Editing an antibody Fv against the sulfur carrier protein ThiS

The target is the sulfur carrier protein ThiS from Fodinibius: MKLIVNGEQVKTETDTLEQLLHTFELEDAEKGVAVAVNDAVVTKDKWPDYQLDEQDRVEIIRATQGG

The starting Fv, numbered sequentially along each chain: VH: QVQLQESGPGLVKPSETLSLTCTVSGGSISEDFNYWGWIRQPPGKGLEWIGSIDNRGTTYYNPSLKSRVTISVDTSKNQFSLKMNSMTAADTAVYYCAREDFIVFDDPDPQLSILFPYWGQGTLVTVSS VL: QSALTQPPSVSGAPGQRVAISCTGSSANVGAGYIVHWYQQLPRTAPKLLIYGNNRRSSGVPDRFSGSQSGTSASLVITGLQPEDEADYFCQSSRISTRTVVFGTGTKVTVL

Predicted complex (target, then binder):
Amino acid sequence: MKLIVNGEQVKTETDTLEQLLHTFELEDAEKGVAVAVNDAVVTKDKWPDYQLDEQDRVEIIRATQGG
Amino acid sequence: QVQLQESGPGLVKPSETLSLTCTVSGGSISEDFNYWGWIRQPPGKGLEWIGSIDNRGTTYYNPSLKSRVTISVDTSKNQFSLKMNSMTAADTAVYYCAREDFIVFDDPDPQLSILFPYWGQGTLVTVSS
Amino acid sequence: QSALTQPPSVSGAPGQRVAISCTGSSANVGAGYIVHWYQQLPRTAPKLLIYGNNRRSSGVPDRFSGSQSGTSASLVITGLQPEDEADYFCQSSRISTRTVVFGTGTKVTVL
């Protein structure tokens, strides 16, 4: 499928958000990583079950926990 | 600690192109998932975000300026740059570079926000005949 | 992009309380988006003062506080001191568009 990840088009065979994040060498949700898909923040506990769709916009960001 | 310093000409003629460079020290532009930004302040007025860039050259621009702005990165020099075409007197301002950070809050719904914890000193650019 | 609306100036005597409003639309502050505040001393760059609506940056005295309700955010300075004379800016953002908007700015004058 084709996705837009941090503003760049990416071709991937991955189906879930967690699988996609592994391909970016994020070490299985390392501390300090936040992810949004199509304007919605996806919390870490939901990454394994989050199904990606064609042309989803994924923002992978280092973020400080604000509370 | 990250430090940023703007460099470039302080005087630009009308219709010409502004070119500024921000040099980053105490941190690396090649680090993924962080952004670096340009912000300007006309004399006596507020702050205006111009745009942001990451180490791979991915950019986001203020829609009101997008047509004449280009931001670029040179990771080998640890620098990022601003070019703004077709300068007018209304573009006279102090131009800042800054590190763009993200912060997440776990209110009832999770929310990401953008903020700027580190700024350069600013450089005044005057557009004058 | 529309700037967030702030009063152009507020003033107070030393020791008094001043408040600065930051008003947006239902598409930013009114939608519950996070607001940050910056202090800009004369001829210096802005400095992050309050983040996440109400959290003080390191080294910021507790006489500075922030809040958000509805379409508006507020910065409050109690026990106003001469060194608080500066310009203050609010700022919000929207992740979906990666866009940033600043307030129009407020000059605080200490009488």
């Amino acid at each position: 499928m084709k996705l837009i990840v941090n503003g760049e088009q990416v071709k991937t065979e991955t189906d879930t958000l967690e699988q996609l994040l592994h391909t970016f060498e994020l070490e299985d949700a390392e501390k300090g990583v936040a992810v949004a898909v199509n304007d919605a923040v996806v919390t870490k506990d939901k990454w394994p079950d989050y199904q990606l769709d064609e042309q989803d916009r994924v923002e992978i960001i280092r973020a400080t926990q604000g509370g | 600690q990250v430090q940023l310093q703007e460099s470039g000409p302080g005087l630009v003629k009308p219709s010409e192109t502004l070119s500024l460079t921000c040099t980053v020290s105490g941190g690396s532009i090649s680090e993924d998932f962080n952004y670096w930004g340009w912000i300007r302040q006309p004399p006596g007025k507020g702050l205006e975000w111009i745009g942001s860039i990451d180490n791979r050259g991915t950019t986001y621009y203020n829609p009101s300026l997008k047509s004449r702005v280009t931001i670029s990165v040179d990771t080998s020099k640890n620098q990022f740059s601003l070019k703004m075409n077709s300068m007018t007197a209304a573009d006279t301002a102090v131009y800042y570079c800054a590190r763009e950070d993200f912060i997440v809050f776990d209110d009832p719904d999770p929310q990401l926000s953008i903020l700027f914890p580190y700024w350069g000193q600013g450089t005044l650019v005057t557009v004058s005949s | 992009q529309s700037a967030l609306t702030q009063p152009p100036s507020v003033s107070g005597a030393p020791g008094q309380r001043v408040a600065i409003s930051c008003t947006g639309s239902s598409a930013n502050v009114g939608a519950g988006y996070i607001v940050h505040w910056y202090q800009q001393l004369p001829r210096t760059a802005p400095k992050l003062l309050i983040y996440g609506n109400n959290r003080r940056s390191s080294g910021v005295p507790d006489r500075f506080s922030g809040s958000q309700s509805g379409t508006s955010a507020s910065l409050v300075i109690t026990g106003l001191q001469p060194e608080d004379e500066a310009d203050y800016f609010c700022q919000s953002s929207r992740i979906s568009t990666r866009t940033v908007v600043f307030g129009t700015g407020t000059k605080v004058t200490v009488l």

Every structure and binding verdict here comes from computation rather than experiment.

The grip of the heavy-chain p.Phe33Lys, p.Thr58Val and p.Leu112Tyr mutant on the target is predicted to loosen relative to the starting design, which remains the baseline. Beforehand, Phe33 rests against target Leu26, Ile60, Ile61 and Arg62, Thr58 hydrogen-bonds to target Glu8, and Leu112 meets target Ile61. The mutant cannot be placed reliably. Putting a charge against a largely hydrophobic patch may be costly, but no single edit can be blamed.

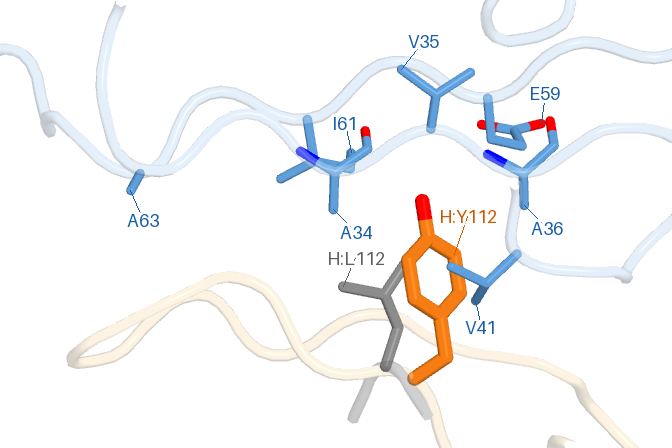
Heavy-chain p.Leu112Tyr, old side chain gray and new orange, with target residues including Ala34, Val41 and Ile61 in blue. In every panel, a dashed line is a polar contact in that particular model; some don't hold up in repeat predictions, and the text doesn't count them.

Looking at heavy-chain p.Asp32Glu, the predicted binding verdict is neutral. In CDR-H1, Asp32 has no lasting target contact, and the longer glutamate only grazes target Arg62, without forming a salt bridge. The baseline stands.

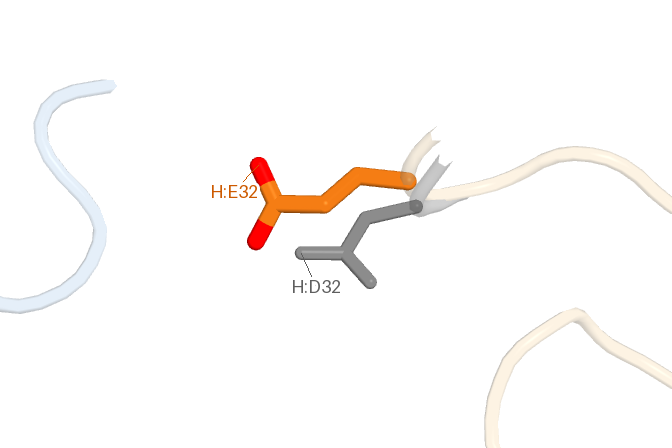
Heavy-chain p.Asp32Glu, with no target residue close enough to draw.

When introduced into this binder, light-chain p.Ser96Tyr has no appreciable effect on predicted binding. Ser96 in CDR-L3 lies against target Asp39. Tyrosine also reaches target Asn38 and Arg57 and adds a backbone hydrogen bond to Asp39. Covering these polar residues may cost as much in lost hydration as it returns, and the edit is dropped.

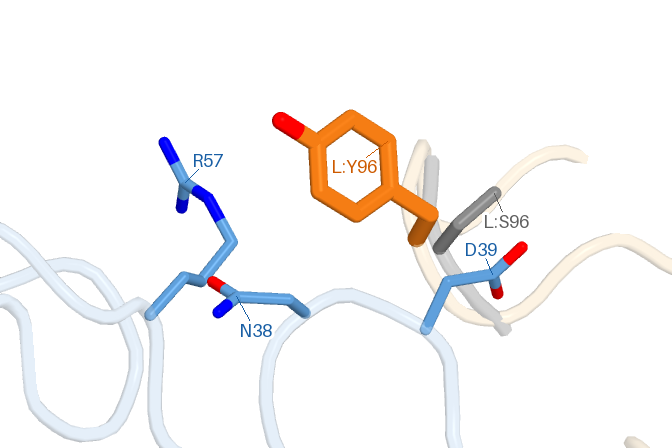
Light-chain p.Ser96Tyr with target Asn38, Asp39 and Arg57.

The modelled grip of the heavy-chain p.Pro110Val mutant neither tightens nor loosens. Pro110 in CDR-H3 touches target Val41 and Thr43. Valine keeps only Val41, and heavy-chain Val104 loses contact with target Gln65. These losses appear tolerable, but with nothing gained, proline stays.

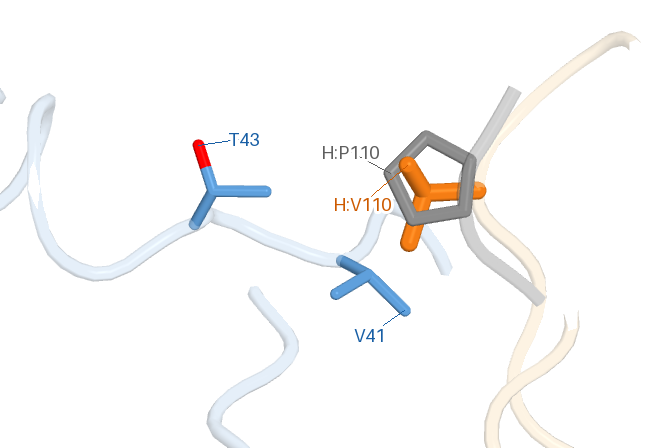
Heavy-chain p.Pro110Val with target Val41 and Thr43.

For heavy-chain p.Leu112Pro, the computed binding verdict is unfavorable. Leucine in CDR-H3 makes a hydrophobic contact with target Ile61, whereas the mutant has no dependable bound model. Proline is shorter and restricts the backbone, so it may disturb both packing and loop shape. The baseline keeps leucine.

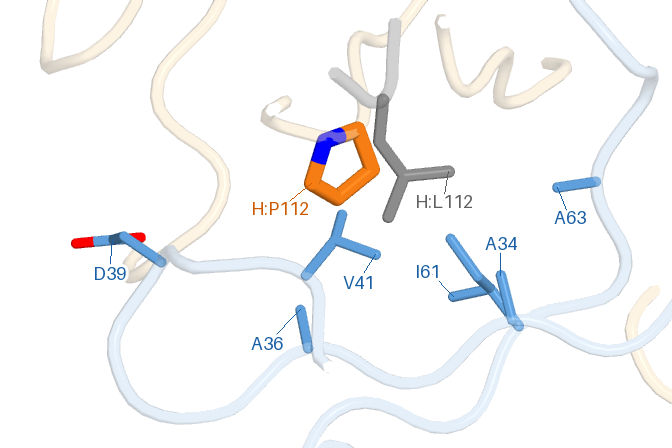
Heavy-chain p.Leu112Pro with target Ala34, Val41, Ile61 and Ala63.

Introducing light-chain p.Ile95Phe greatly improves predicted binding. Ile95 in CDR-L3 has no consistent partner, but phenylalanine reaches target Ala36 and Ile61, probably filling a hydrophobic gap. The heavy chain gains too: Phe33 forms a backbone hydrogen bond with target Arg62, Val104 meets target Ala34, and Asp106 meets target Thr43. This mutant becomes the baseline.

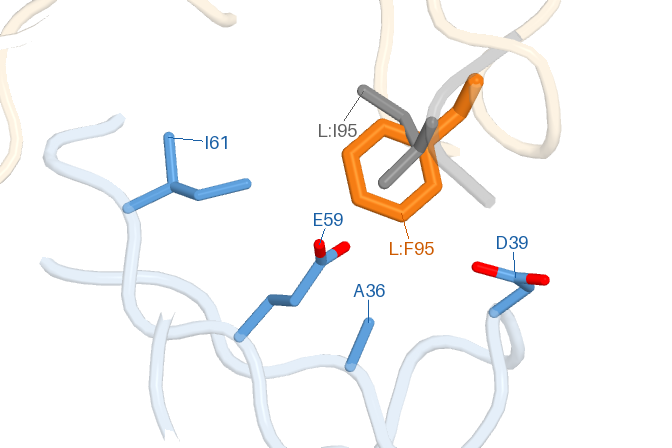
Light-chain p.Ile95Phe with target Ala36, Asp39, Glu59 and Ile61.

The grip of the heavy-chain p.Phe102Tyr and p.Leu112Glu mutant is predicted to loosen sharply. In the baseline, Phe102 of CDR-H3 covers target Ile61 and Ala63 and pairs its backbone with target Thr64, while Leu112 brushes target Ala34, Val41, Ile61 and Ala63. No trustworthy pose emerges for the mutant. A carboxylate among those nonpolar residues is a plausible liability, though this pair alone cannot show that. Neither edit is kept.

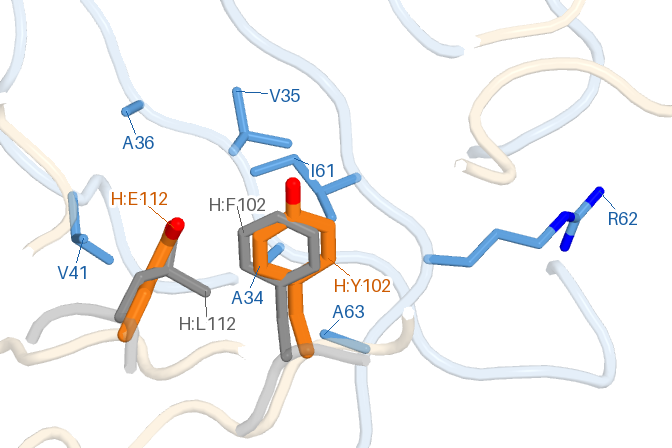
Heavy-chain p.Phe102Tyr and p.Leu112Glu with target Ala34, Val41, Ile61 and Ala63.

Looking at heavy-chain p.Phe102Tyr alone, the predicted verdict is neutral, and the baseline is unchanged. Tyrosine preserves the contacts with target Ile61, Ala63 and Thr64, although heavy-chain Ile103 slips off target Gly66. Since the added hydroxyl is tolerated, the previous loss points to heavy-chain Glu112.

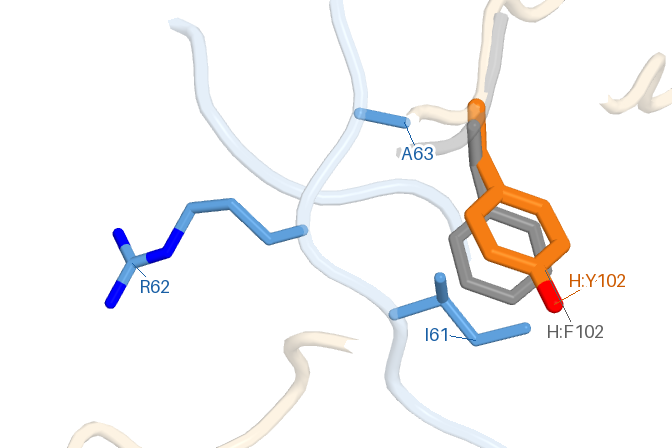
Heavy-chain p.Phe102Tyr with target Ile61, Arg62 and Ala63.

Placed in this binder, light-chain p.Arg98Leu severely impairs predicted binding. Arg98 in CDR-L3 forms a salt bridge with target Glu59. The shorter, uncharged leucine finds no stable partner, and heavy-chain Asp106 also loses target Thr43. The charge pair seems to be an important anchor, and arginine stays.

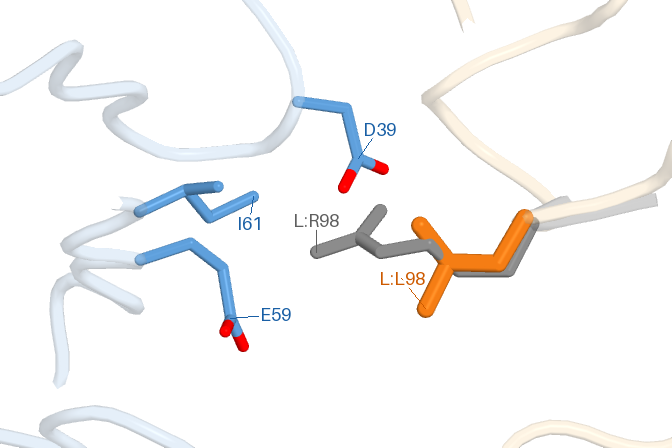
Light-chain p.Arg98Leu with target Asp39, Glu59 and Ile61.

The computed grip of the heavy-chain p.Phe105Tyr mutant is about that of the baseline. Phe105 in CDR-H3 lies along the target's terminal Gly66 and Gly67, while tyrosine contacts only Gly66. Heavy-chain Tyr35 gains a hydrogen bond to target Glu59, but heavy-chain Ile103 and light-chain Arg55 lose their packing against Gly66. Gain and losses may cancel, and the edit is set aside.

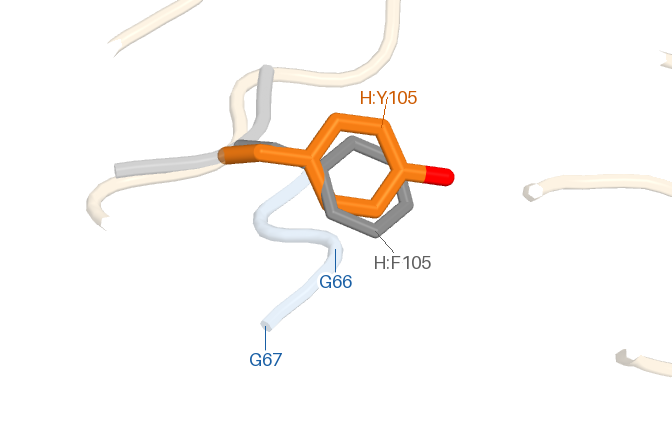
Heavy-chain p.Phe105Tyr with target Gly66 and Gly67.

Taking heavy-chain p.Phe102Tyr and p.Phe105Tyr together, the predicted binding verdict is favorable. Tyr102 retains target Ile61, Ala63 and Thr64, and the gain and losses seen with Tyr105 alone recur. The difference is that heavy-chain Tyr35 now leans on target Ile61 as well as bonding to Glu59. That may explain why two individually neutral edits help in combination. Both enter the baseline.

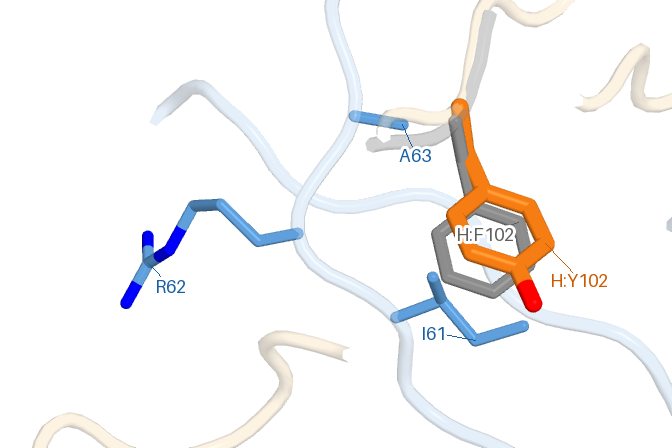
Heavy-chain p.Phe102Tyr with target Ile61, Arg62 and Ala63.

When introduced into this baseline, heavy-chain p.Val104Gln improves modelled binding. Valine in CDR-H3 touches target Ala34 and Gln65, and its backbone pairs with those of target Thr64 and Gly66. Glutamine keeps that pairing, shifts its packing to target Val41 and adds a backbone hydrogen bond to Gln65. A longer, polar side chain seems to suit this junction between the target's sheet and tail, and the edit is carried forward.

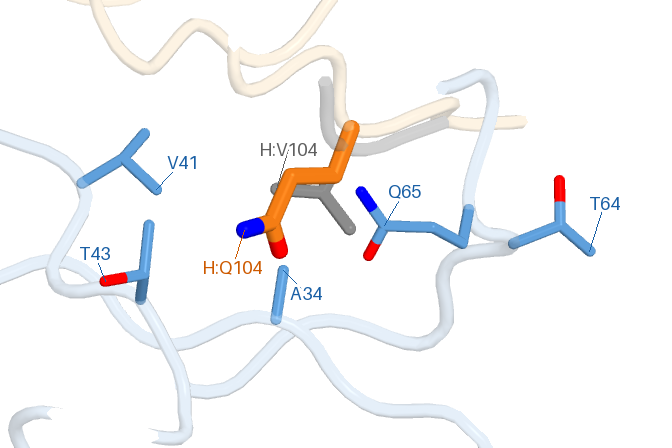
Heavy-chain p.Val104Gln with target Ala34, Val41, Thr64 and Gln65.

The predicted grip of the heavy-chain p.Asp32Glu mutant, made on the updated baseline, neither tightens nor loosens. Either acid merely skims target Arg62, so the extra length apparently adds little. The baseline stands.

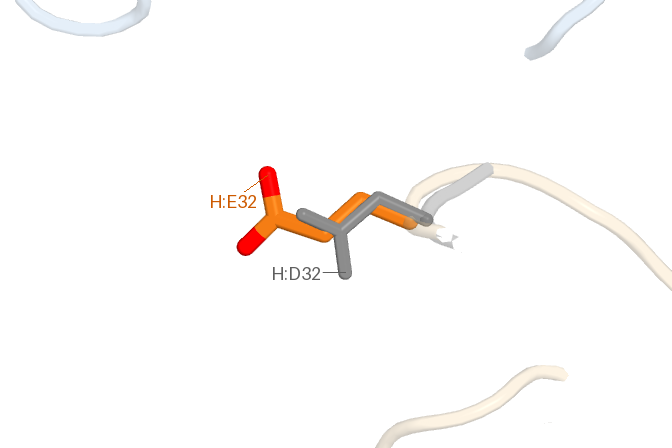
Heavy-chain p.Asp32Glu, with no target residue near enough to appear.

Looking at heavy-chain p.Tyr102Ile, the computed verdict is strongly unfavorable. Isoleucine keeps the same contacts with target Ile61, Ala63 and Thr64, so these do not explain the drop. Elsewhere, heavy-chain Tyr35, Thr58 and Gln104 lose hydrogen bonds to target Glu59, Asn6 and Gln65, respectively, while heavy-chain Arg56 gains one to the Asn6 backbone. An aromatic ring here may brace the wider interface. Tyrosine stays.

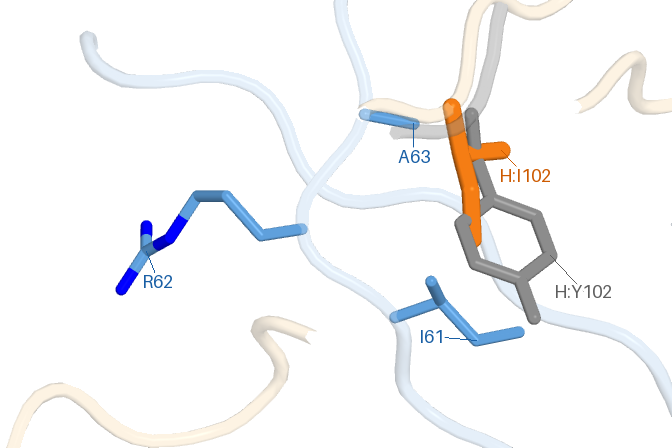
Heavy-chain p.Tyr102Ile with target Ile61, Arg62 and Ala63.

Introduced together, heavy-chain p.Phe33His and p.Tyr105Phe and light-chain p.Ser96Thr impair predicted binding. In CDR-H1, histidine gives up phenylalanine's contact with target Leu26 and hydrogen-bonds to target Asn6 and the Ile60 backbone. Phe105 still meets target Gly66, and Thr96, like serine, only grazes target Asp39. Heavy-chain Tyr35 and Tyr60 lose their bonds to target Glu59, as does heavy-chain Thr58 to Asn6. These losses may outweigh the new bonds, but cannot be assigned to one edit. The mutant is discarded.

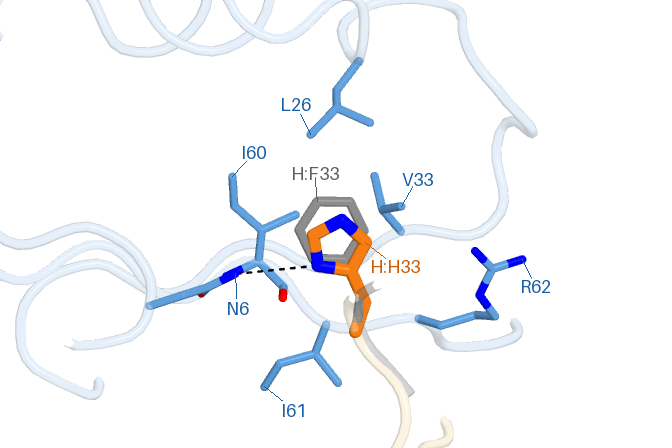
Heavy-chain p.Phe33His with target Asn6, Leu26, Ile60, Ile61 and Arg62.

The grip of the mutant combining heavy-chain p.Asp32Glu and p.Thr58Tyr with light-chain p.Thr97Pro is predicted to tighten. In CDR-H2, Tyr58 trades threonine's hydrogen bond to the target Asn6 backbone for packing across Asn6, Gly7 and Glu59. Glu32 now makes a backbone hydrogen bond to target Arg62, while Pro97, like threonine, has no regular target contact. Heavy-chain Phe33 exchanges packing against Arg62 for target Asn6 and Phe24, and heavy-chain Asp54 bonds to Asn6. The broad tyrosine ring may contribute, but only Glu32 has been tried alone, neutrally, so credit belongs to the set. All three join the baseline.

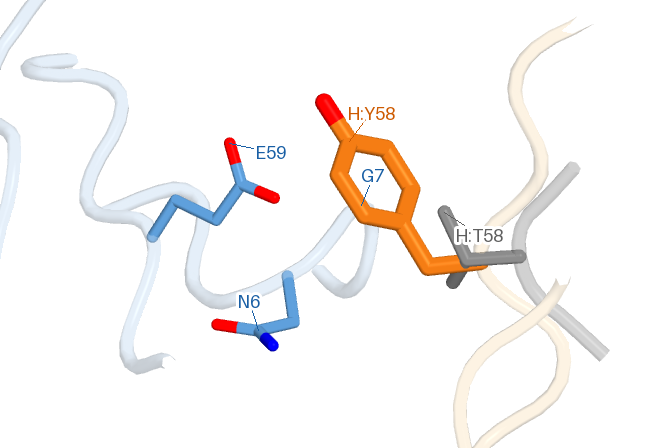
Heavy-chain p.Thr58Tyr with target Asn6, Gly7 and Glu59.

For light-chain p.Phe95Val, the predicted binding verdict is strongly unfavorable. Phenylalanine spans target Ala36, Val41 and Ile61, whereas valine just brushes target Asp39. Heavy-chain Tyr35 and Tyr58 also lose their contacts with target Glu59, and heavy-chain Asp54 its bond to target Asn6. Like the original isoleucine, valine seems too short for this patch, so phenylalanine stays.

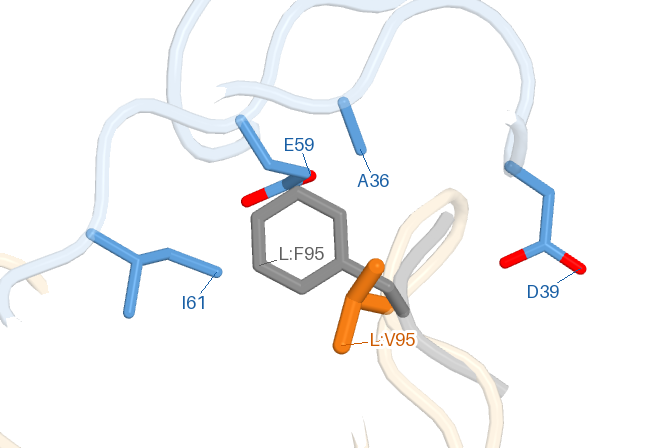
Light-chain p.Phe95Val, the old binder overlaid on the new pose, with target Ala36, Asp39, Glu59 and Ile61.

When introduced into this binder, heavy-chain p.Phe33Met and p.Ile103Asp greatly impair computed binding. Methionine keeps target Leu26 and Ile61 and leans on Arg62, but loses Asn6, Phe24 and Ile60. Asp103 hydrogen-bonds to target Thr64, where isoleucine only skimmed the tail. Despite some light-chain gains, heavy-chain Asn34 loses target Arg62, Asp54 its bond to target Asn6, and Arg56 its salt bridge with target Glu8. The missing ring, the new charge or both could be responsible. Neither edit is kept.

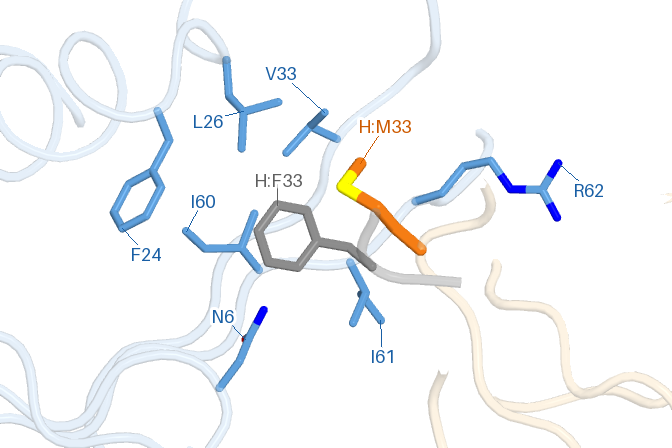
Heavy-chain p.Phe33Met with target Asn6, Phe24, Leu26, Ile60 and Ile61.

The best design overall carries heavy-chain p.Asp32Glu, p.Thr58Tyr, p.Phe102Tyr, p.Val104Gln and p.Phe105Tyr with light-chain p.Ile95Phe and p.Thr97Pro, and is predicted to bind far better than the start: VH: QVQLQESGPGLVKPSETLSLTCTVSGGSISEEFNYWGWIRQPPGKGLEWIGSIDNRGYTYYNPSLKSRVTISVDTSKNQFSLKMNSMTAADTAVYYCAREDYIQYDDPDPQLSILFPYWGQGTLVTVSS VL: QSALTQPPSVSGAPGQRVAISCTGSSANVGAGYIVHWYQQLPRTAPKLLIYGNNRRSSGVPDRFSGSQSGTSASLVITGLQPEDEADYFCQSSRFSPRTVVFGTGTKVTVL

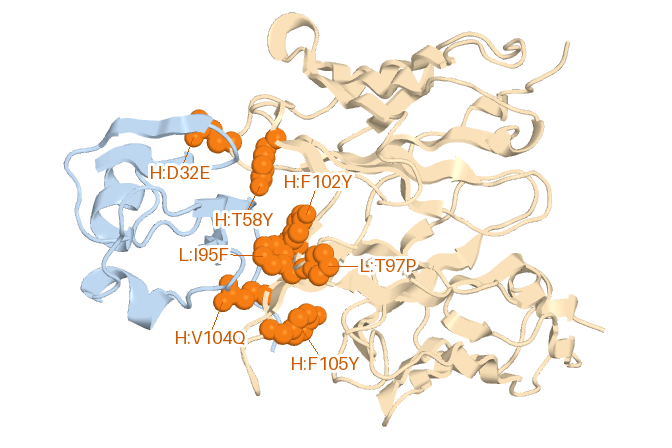
The whole final complex, target pale blue and binder pale orange, with side chains that differ from the start as orange spheres.

Against ThiS, the predictions favor aromatic rings around the strand residue Ile61: phenylalanine at light-chain 95, tyrosine or phenylalanine at heavy-chain 102, and probably phenylalanine at heavy-chain 33, which is replaced only alongside other edits. They favor a positive partner for target Glu59, light-chain Arg98, supported by hydrogen bonds from heavy-chain Tyr35 and Tyr60. Along the target's tail, they favor backbone pairing with CDR-H3, glutamine at heavy-chain 104, and tyrosines at heavy-chain 102 and 105 together. Heavy-chain Tyr58 beside target Asn6 is favored as part of its set.

The predictions argue against shrinking light-chain 95 or heavy-chain 102 to branched aliphatic residues, removing the charge at light-chain 98, or replacing heavy-chain Leu112 with proline or an acid. Extra contacts around target Asp39 bring no predicted gain by themselves.